Designing a nanobody against a Nif11 domain

The target is a bacterial Nif11 domain-containing protein, and the sequence used here may be just one domain of it. The binding site is mainly helical, with charged and polar side chains alongside hydrophobic ones.

Target sequence: MTVANAQTFIKRGLIDSELRARLNRASDSGEIQKILEEENMGFTPGEFDEAFHHALTDCQTTDAANQTKEFKGWWDLLFQTF

Starting nanobody: QVQLQESGGGLVQPGGSLRLSCAASGLITDDYMMSWYRQAPGKERELVATTLSISGKVQYADSVKGRFTISRDNAKNTVSLQMNSLKPEDTAVYYCNLLDFPDYGFASYWGQGTQVTVSS

Computed backbone of the complex, before any changes:
Amino acid sequence: MTVANAQTFIKRGLIDSELRARLNRASDSGEIQKILEEENMGFTPGEFDEAFHHALTDCQTTDAANQTKEFKGWWDLLFQTF
Amino acid sequence: QVQLQESGGGLVQPGGSLRLSCAASGLITDDYMMSWYRQAPGKERELVATTLSISGKVQYADSVKGRFTISRDNAKNTVSLQMNSLKPEDTAVYYCNLLDFPDYGFASYWGQGTQVTVSS
Repeated sequence: MTVANAQTFIKRGLIDSELRARLNRASDSGEIQKILEEENMGFTPGEFDEAFHHALTDCQTTDAANQTKEFKGWWDLLFQTF
Repeated sequence: QVQLQESGGGLVQPGGSLRLSCAASGLITDDYMMSWYRQAPGKERELVATTLSISGKVQYADSVKGRFTISRDNAKNTVSLQMNSLKPEDTAVYYCNLLDFPDYGFASYWGQGTQVTVSS
């Protein structure tokens, strides 16, 4: 459980369509957490929020920033982070 | 490439009902999220309801739980929002959003919006 794991998840989630498909098929938040832990990407909601702000700050283009925001929107709706 | 068309908005009295529809056309994968957002004058756009095509999972904003119901017709890539027990606070432009999952990143599409007005 680290901020670094959440940062890795954001980077992989943008390029790994199979990971996204696995997460989309999950029936609840517990299954999502298990998938992430199997991939060594376990994190808390607070660690995700910090990773998101880092990712957004690092963006060099409007397109990158929009993709990062879409990622967060997807994650919030899928997992209902709190 | 993807076009979203909302319909079903209008003027209704408090306690009334409306049903919004959003039809998606164009090239869409089997795996997408469709959502309803709303924006009242002077306020930021807010999420109302969402559904994920793969799992069938649905989520609602707390302010509409028990009153609004989102539903899908996968055969026509159409999502609907049944709005019951409407209040003046529900007055807004309602926007349909589709989030598609291409091989890289996300593709987000927005409709032009439909006005819902709840007034005595």

Numbering runs sequentially along each chain, without an antibody numbering scheme. Every structure and outcome here is computed, by predicting the complex and scoring its interface, and none is measured.

At the start, the nanobody's CDR3 loop lies against the target's Leu14, Arg20, Glu70, Phe71 and Trp74. CDR1 and CDR2 reach the target's Asn24, Arg25, Leu77 and Leu78. Each design carries two nanobody mutations and is compared with the reference, the best design so far.

The first design puts leucine in place of both Ser35 in CDR1 and Phe101 in CDR3, and is far inferior by the score. In the reference, Ser35 grazes the target's Leu77 and Phe101 rests on its Trp74. The variant cannot be positioned reliably, so contacts offer no explanation.

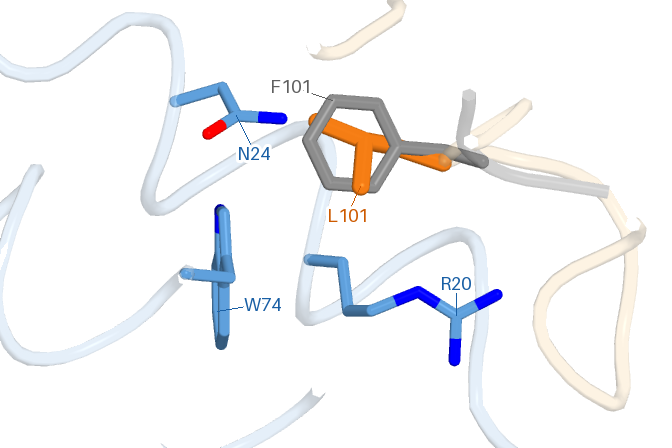
Leucine in place of Phe101 near Arg20, Asn24 and Trp74, with the old side chain gray, the new one orange and the target's residues blue. Throughout, dashed lines are the polar contacts of just the one model drawn; a bond that most other predictions lack is treated as absent in the text.

Arginine in place of Leu52 in CDR2, with glutamate in place of Ser108 in CDR3, is predicted to be damaging. Leu52 lies against the target's Asn24, while the arginine hydrogen-bonds to that residue's backbone and to Thr81. Ser108 hydrogen-bonds to the target's Glu70, and the glutamate replaces that bond with two neighboring negative charges, a plausible source of the loss.

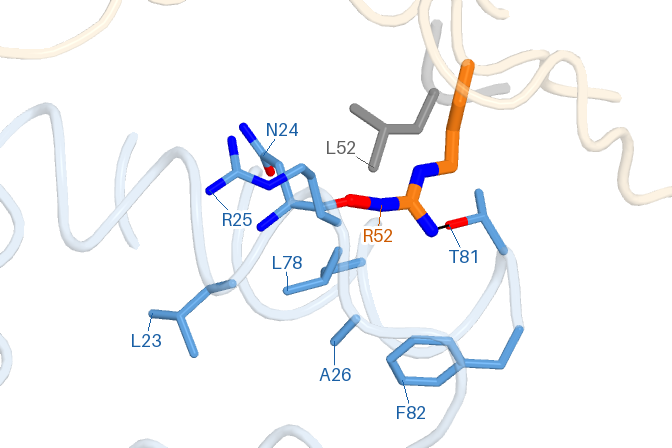
Arginine in place of Leu52, with target residues including Asn24, Leu78 and Thr81.

With glutamate in place of Asp31 in CDR1 and methionine in place of Phe101, the score is essentially unchanged. The longer acid keeps the hydrogen bond to the target's Asn24 and adds a salt bridge to its Arg25, while methionine still covers its Trp74. An extra salt bridge need not bring a net gain, and the reference stays.

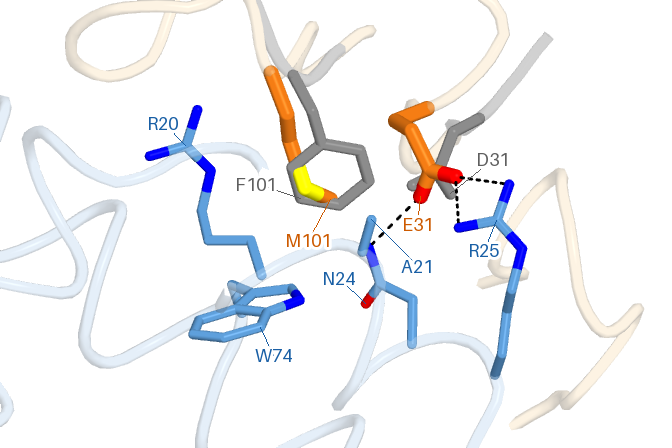
Glutamate in place of Asp31 and methionine in place of Phe101, near the target's Asn24, Arg25 and Trp74.

Asparagine in place of Asp103 and tryptophan in place of Phe106, both in CDR3, are computed to be favorable. Residue 103 keeps its backbone hydrogen bond to the target's Arg20. Like the phenylalanine, tryptophan sits among the target's Leu14, Arg20, Glu70, Phe71 and Trp74, but it also hydrogen-bonds to Glu70, as does the nanobody's Trp110. The ring NH that phenylalanine lacks may suit this partly acidic patch, though the two mutations cannot be credited separately. This design becomes the reference.

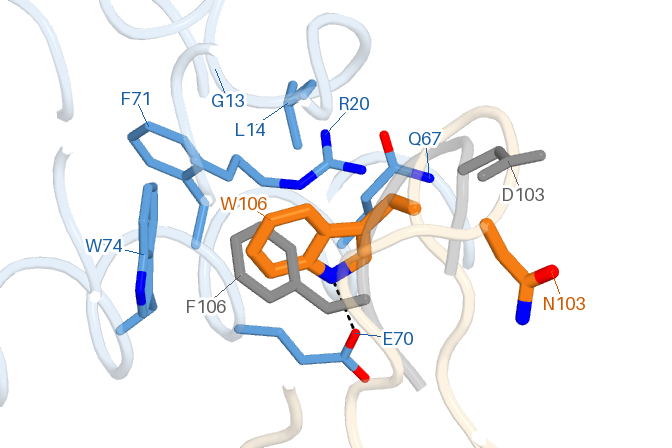
Tryptophan in place of Phe106 and asparagine in place of Asp103, with the target's Leu14, Arg20, Glu70, Phe71 and Trp74.

Leucine in place of Asp31 and phenylalanine in place of Asn103 bring a large predicted loss. Leucine touches the target's Ala21 and Asn24 but cannot keep the hydrogen bond to Asn24. Phenylalanine loses the backbone bond to the target's Arg20 and only brushes the surface. Hydrophobic bulk seems a poor exchange for these polar links.

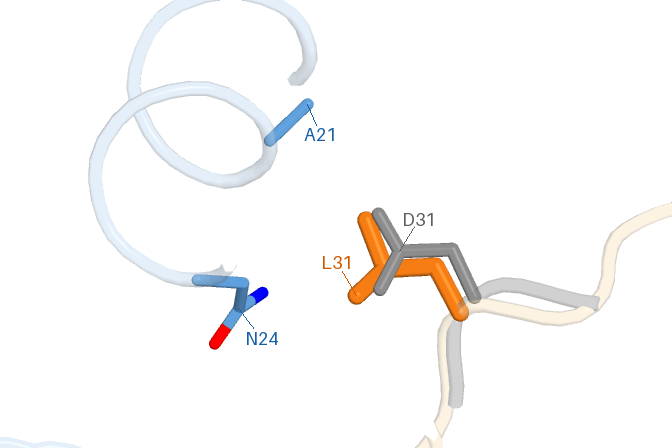
Leucine in place of Asp31, beside the target's Ala21 and Asn24.

Next, arginine in place of Leu52 is paired with leucine in place of Ile54, and the design is far inferior by the score. The original CDR2 residues lean on the target's Asn24 and Arg25, respectively. No dependable arrangement emerges for the variant, leaving the cause uncertain.

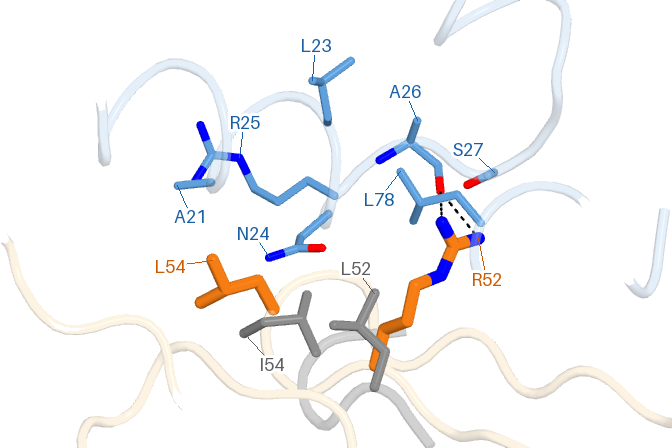
Arginine in place of Leu52 and leucine in place of Ile54, near the target's Asn24 and Arg25.

With tyrosine in place of Phe101 and glycine in place of Asn103, the modelled interface deteriorates sharply. Tyrosine keeps most of phenylalanine's contacts but no longer packs against the target's Arg20, and glycine gives up a backbone bond to the same arginine. Glycine's flexibility may also loosen CDR3.

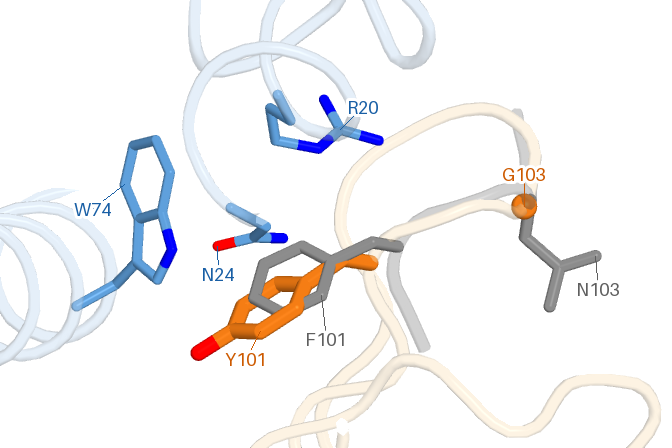
Tyrosine in place of Phe101 and glycine in place of Asn103, with the target's Arg20, Asn24 and Trp74.

Isoleucine in place of Leu52 and phenylalanine in place of Gln59, both in CDR2, are computed to be strongly unfavorable. Isoleucine still meets the target's Asn24 and adds Thr81. Phenylalanine presses on the target's Gln80 and Thr81, which glutamine only skims. However, the nanobody shifts, and its Thr50 loses contact with the target's Leu77. The new contacts may come at the expense of the overall fit.

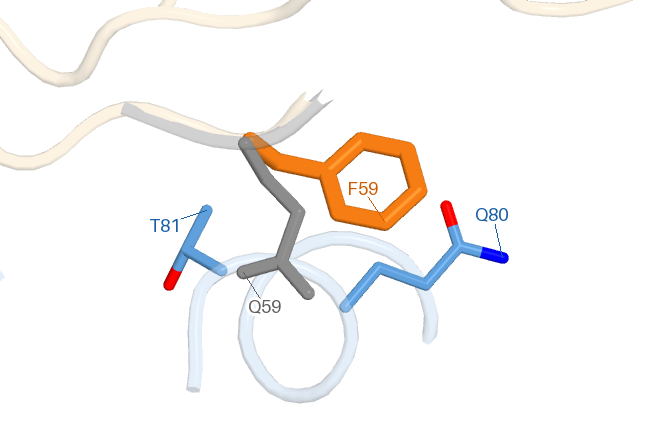
Phenylalanine in place of Gln59 near the target's Gln80 and Thr81, with the old binder overlaid on the new pose.

Lysine in place of Leu99 and leucine in place of Phe101, both in CDR3, are predicted to be very damaging. Lysine forms a salt bridge with the target's Glu70, which Leu99 hardly reaches, but the nanobody's Trp106 and Trp110 both lose their hydrogen bonds to that glutamate. Lysine may be competing with them. Leucine at 101 keeps the target's Trp74 but no longer packs against Arg20 or Asn24.

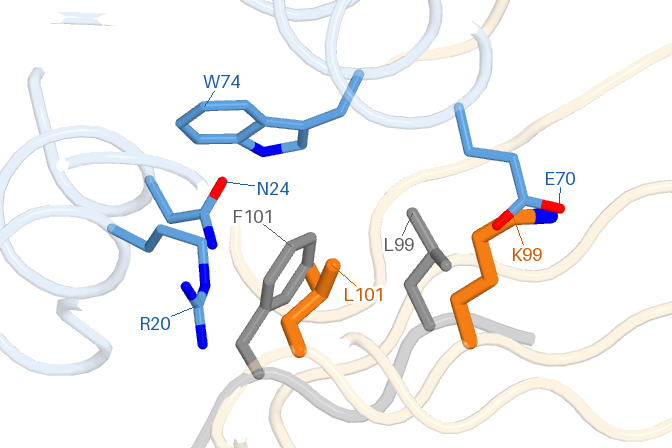
Lysine in place of Leu99 and leucine in place of Phe101, with the target's Arg20, Asn24, Glu70 and Trp74.

Leucine in place of Gly105 and threonine in place of Ser108 give a large predicted loss. In the reference, the glycine backbone bonds to the target's Arg20 and the serine to its Glu70. The variant has no trustworthy placement, so crowding at the glycine position is only a conjecture.

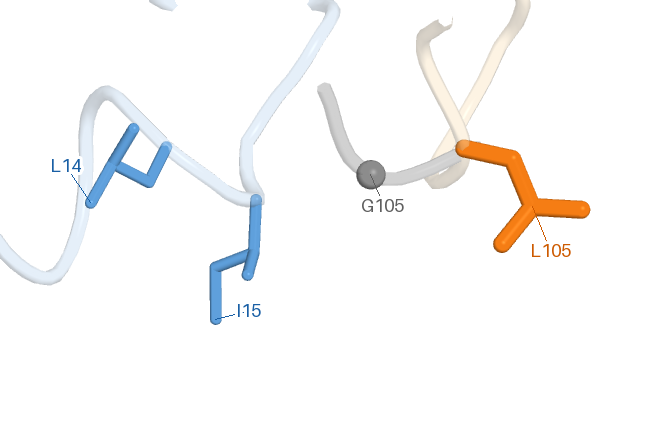
Leucine in place of Gly105 near the target's Leu14 and Ile15, with the variant overlaid on the earlier pose.

A design with valine in place of Gln59 and isoleucine in place of Trp106 is inferior by the score. The nanobody moves, and valine picks up the target's Thr81. Isoleucine still meets the target's Glu70, Phe71 and Trp74, but loses tryptophan's reach to Leu14 and Arg20 and its hydrogen bond to Glu70. It is probably too small to span this patch.

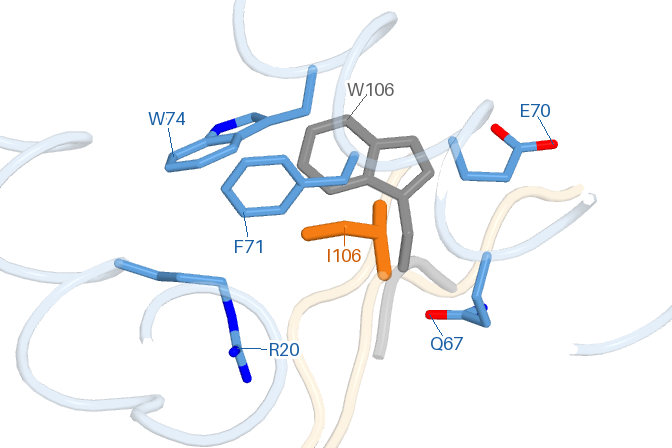
Isoleucine in place of Trp106 near the target's Arg20, Glu70, Phe71 and Trp74, with the old binder overlaid on the new pose.

With tryptophan in place of Phe101 and arginine in place of Asn103, the modelled interface deteriorates greatly. Tryptophan still lies against the target's Arg20 and Trp74 but loses Asn24. Both positions give up backbone bonds to the target's Arg20, with residue 103 bonding to Ser17 instead. A positive charge near Arg20 may be unwelcome, though the contacts do not establish this.

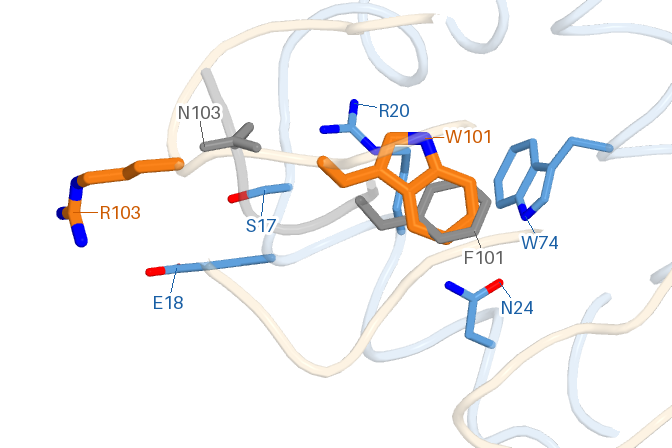
Tryptophan in place of Phe101 and arginine in place of Asn103, with the target's Ser17, Arg20, Asn24 and Trp74.

Asparagine in place of Ser55 and arginine in place of Lys57, both in CDR2, are predicted to be tolerated, with no real change. Residue 55 remains at the fringe of the interface. Arginine bonds to the backbone of the target's Leu78 and meets Phe82, where lysine makes only glancing contacts in this reference. The reference is retained.

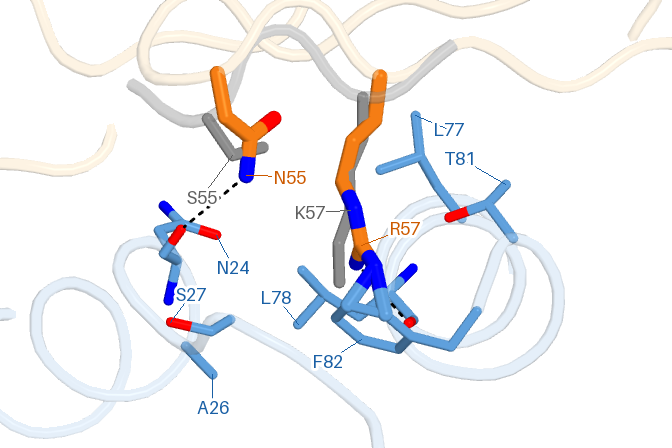
Arginine in place of Lys57 and asparagine in place of Ser55, near the target's Asn24, Ala26, Leu78 and Phe82.

Phenylalanine in place of Leu52, together with methionine in place of Leu99, is predicted to be advantageous. Residue 52 leaves the target's polar Asn24 for its Leu77 and Leu78, and residue 99 goes from skimming the target's Glu70 to lying on Trp74. Better cover of this hydrophobic surface plausibly outweighs the backbone bonds that the nanobody's Phe101 and Asn103 lose to the target's Arg20. Both mutations enter the new reference.

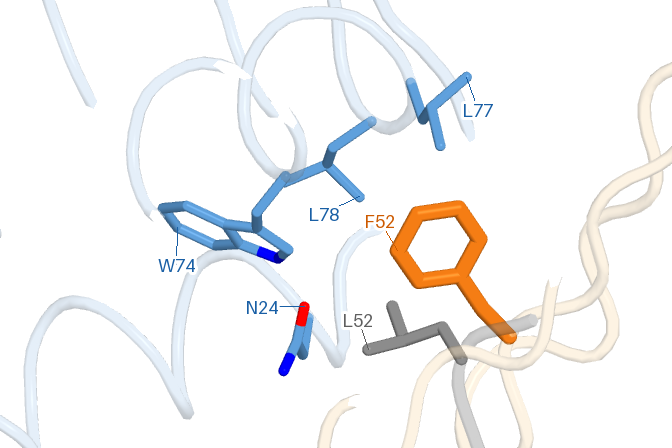
Phenylalanine in place of Leu52, with the target's Asn24, Trp74, Leu77 and Leu78.

Alanine in place of Asp31 and tryptophan in place of Thr50 in CDR2 are computed to be highly unfavorable. Alanine cannot make the aspartate's hydrogen bond to the target's Asn24, and tryptophan may be too large where threonine already meets the target's Leu77. Both ideas are tentative, because the prediction yields no credible binding geometry.

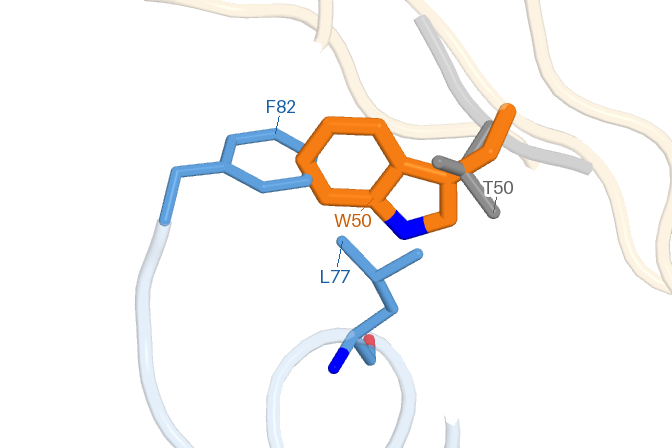
Tryptophan in place of Thr50 near the target's Leu77 and Phe82, with the variant overlaid on the earlier pose.

Restoring leucine in place of Phe52, with arginine in place of Lys57, proves far inferior by the score. Leucine gives up the close packing on the target's Leu77 and Leu78. Arginine trades lysine's bonds to the backbone of those leucines for contacts with the target's Thr81 and Phe82. Since Arg57 is tolerated in an earlier design, losing the ring seems the likelier cause, although that design also has Leu52 and the comparison is imperfect.

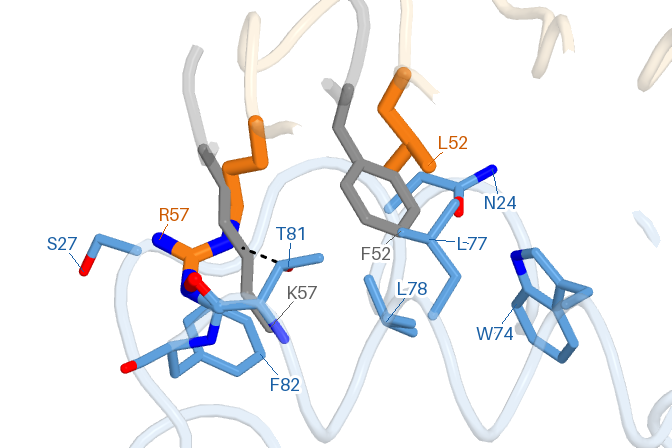
Leucine in place of Phe52 and arginine in place of Lys57, with the target's Leu77, Leu78, Thr81 and Phe82.

With glycine in place of Thr50 and asparagine in place of Lys57, the modelled interface improves. Glycine all but gives up contact with the target's Leu77, and asparagine bonds to the backbone of the target's Ser27 instead of Leu77 and Leu78. Meanwhile, the nanobody's Phe52 gains the target's Trp74, its Gln59 packs against Leu77, and its framework Ala61 reaches Phe82. The smaller side chains may let their neighbors settle closer. This design becomes the reference.

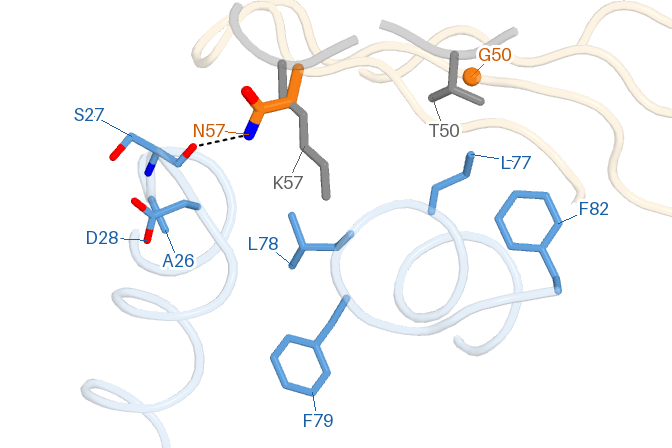
Asparagine in place of Lys57 and glycine in place of Thr50, near the target's Ser27, Leu77, Leu78 and Phe82.

That reference is the best design overall, carrying Gly50, Phe52, Asn57, Met99, Asn103 and Trp106. It is far superior to the start by the score, and its interface is predicted with confidence.

Final nanobody: QVQLQESGGGLVQPGGSLRLSCAASGLITDDYMMSWYRQAPGKERELVAGTFSISGNVQYADSVKGRFTISRDNAKNTVSLQMNSLKPEDTAVYYCNLMDFPNYGWASYWGQGTQVTVSS

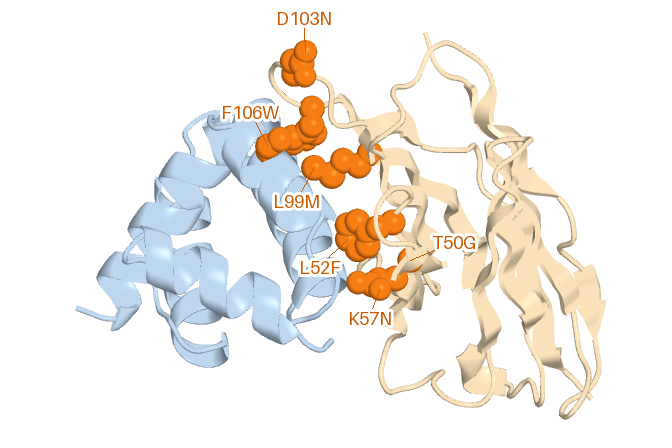
The whole final complex, with the target pale blue, the nanobody pale orange and the side chains that differ from the start as orange spheres.

The predictions favor hydrophobic cover for the target's Trp74, Leu77, Leu78 and Phe82, supplied by the nanobody's Met33, Leu47, Phe52, Met99 and Phe101, with methionine also tolerated at 101. They favor a large aromatic hydrogen-bond donor at nanobody position 106, spanning the target's Leu14, Arg20, Glu70 and Phe71. Around these, they favor an acid at 31 for the target's Asn24, glycine at 50, asparagine at 57 and 103, and keeping Gly105, whose backbone bonds to the target's Ser17 and Arg20.

The mutations come in pairs, so individual lessons remain inferences. With that caution, the predictions argue against an acid at nanobody position 108 facing the target's Glu70, lysine at 99, arginine or an aliphatic side chain at 52, nonpolar residues at 31, and added bulk at 50, 103 or 105.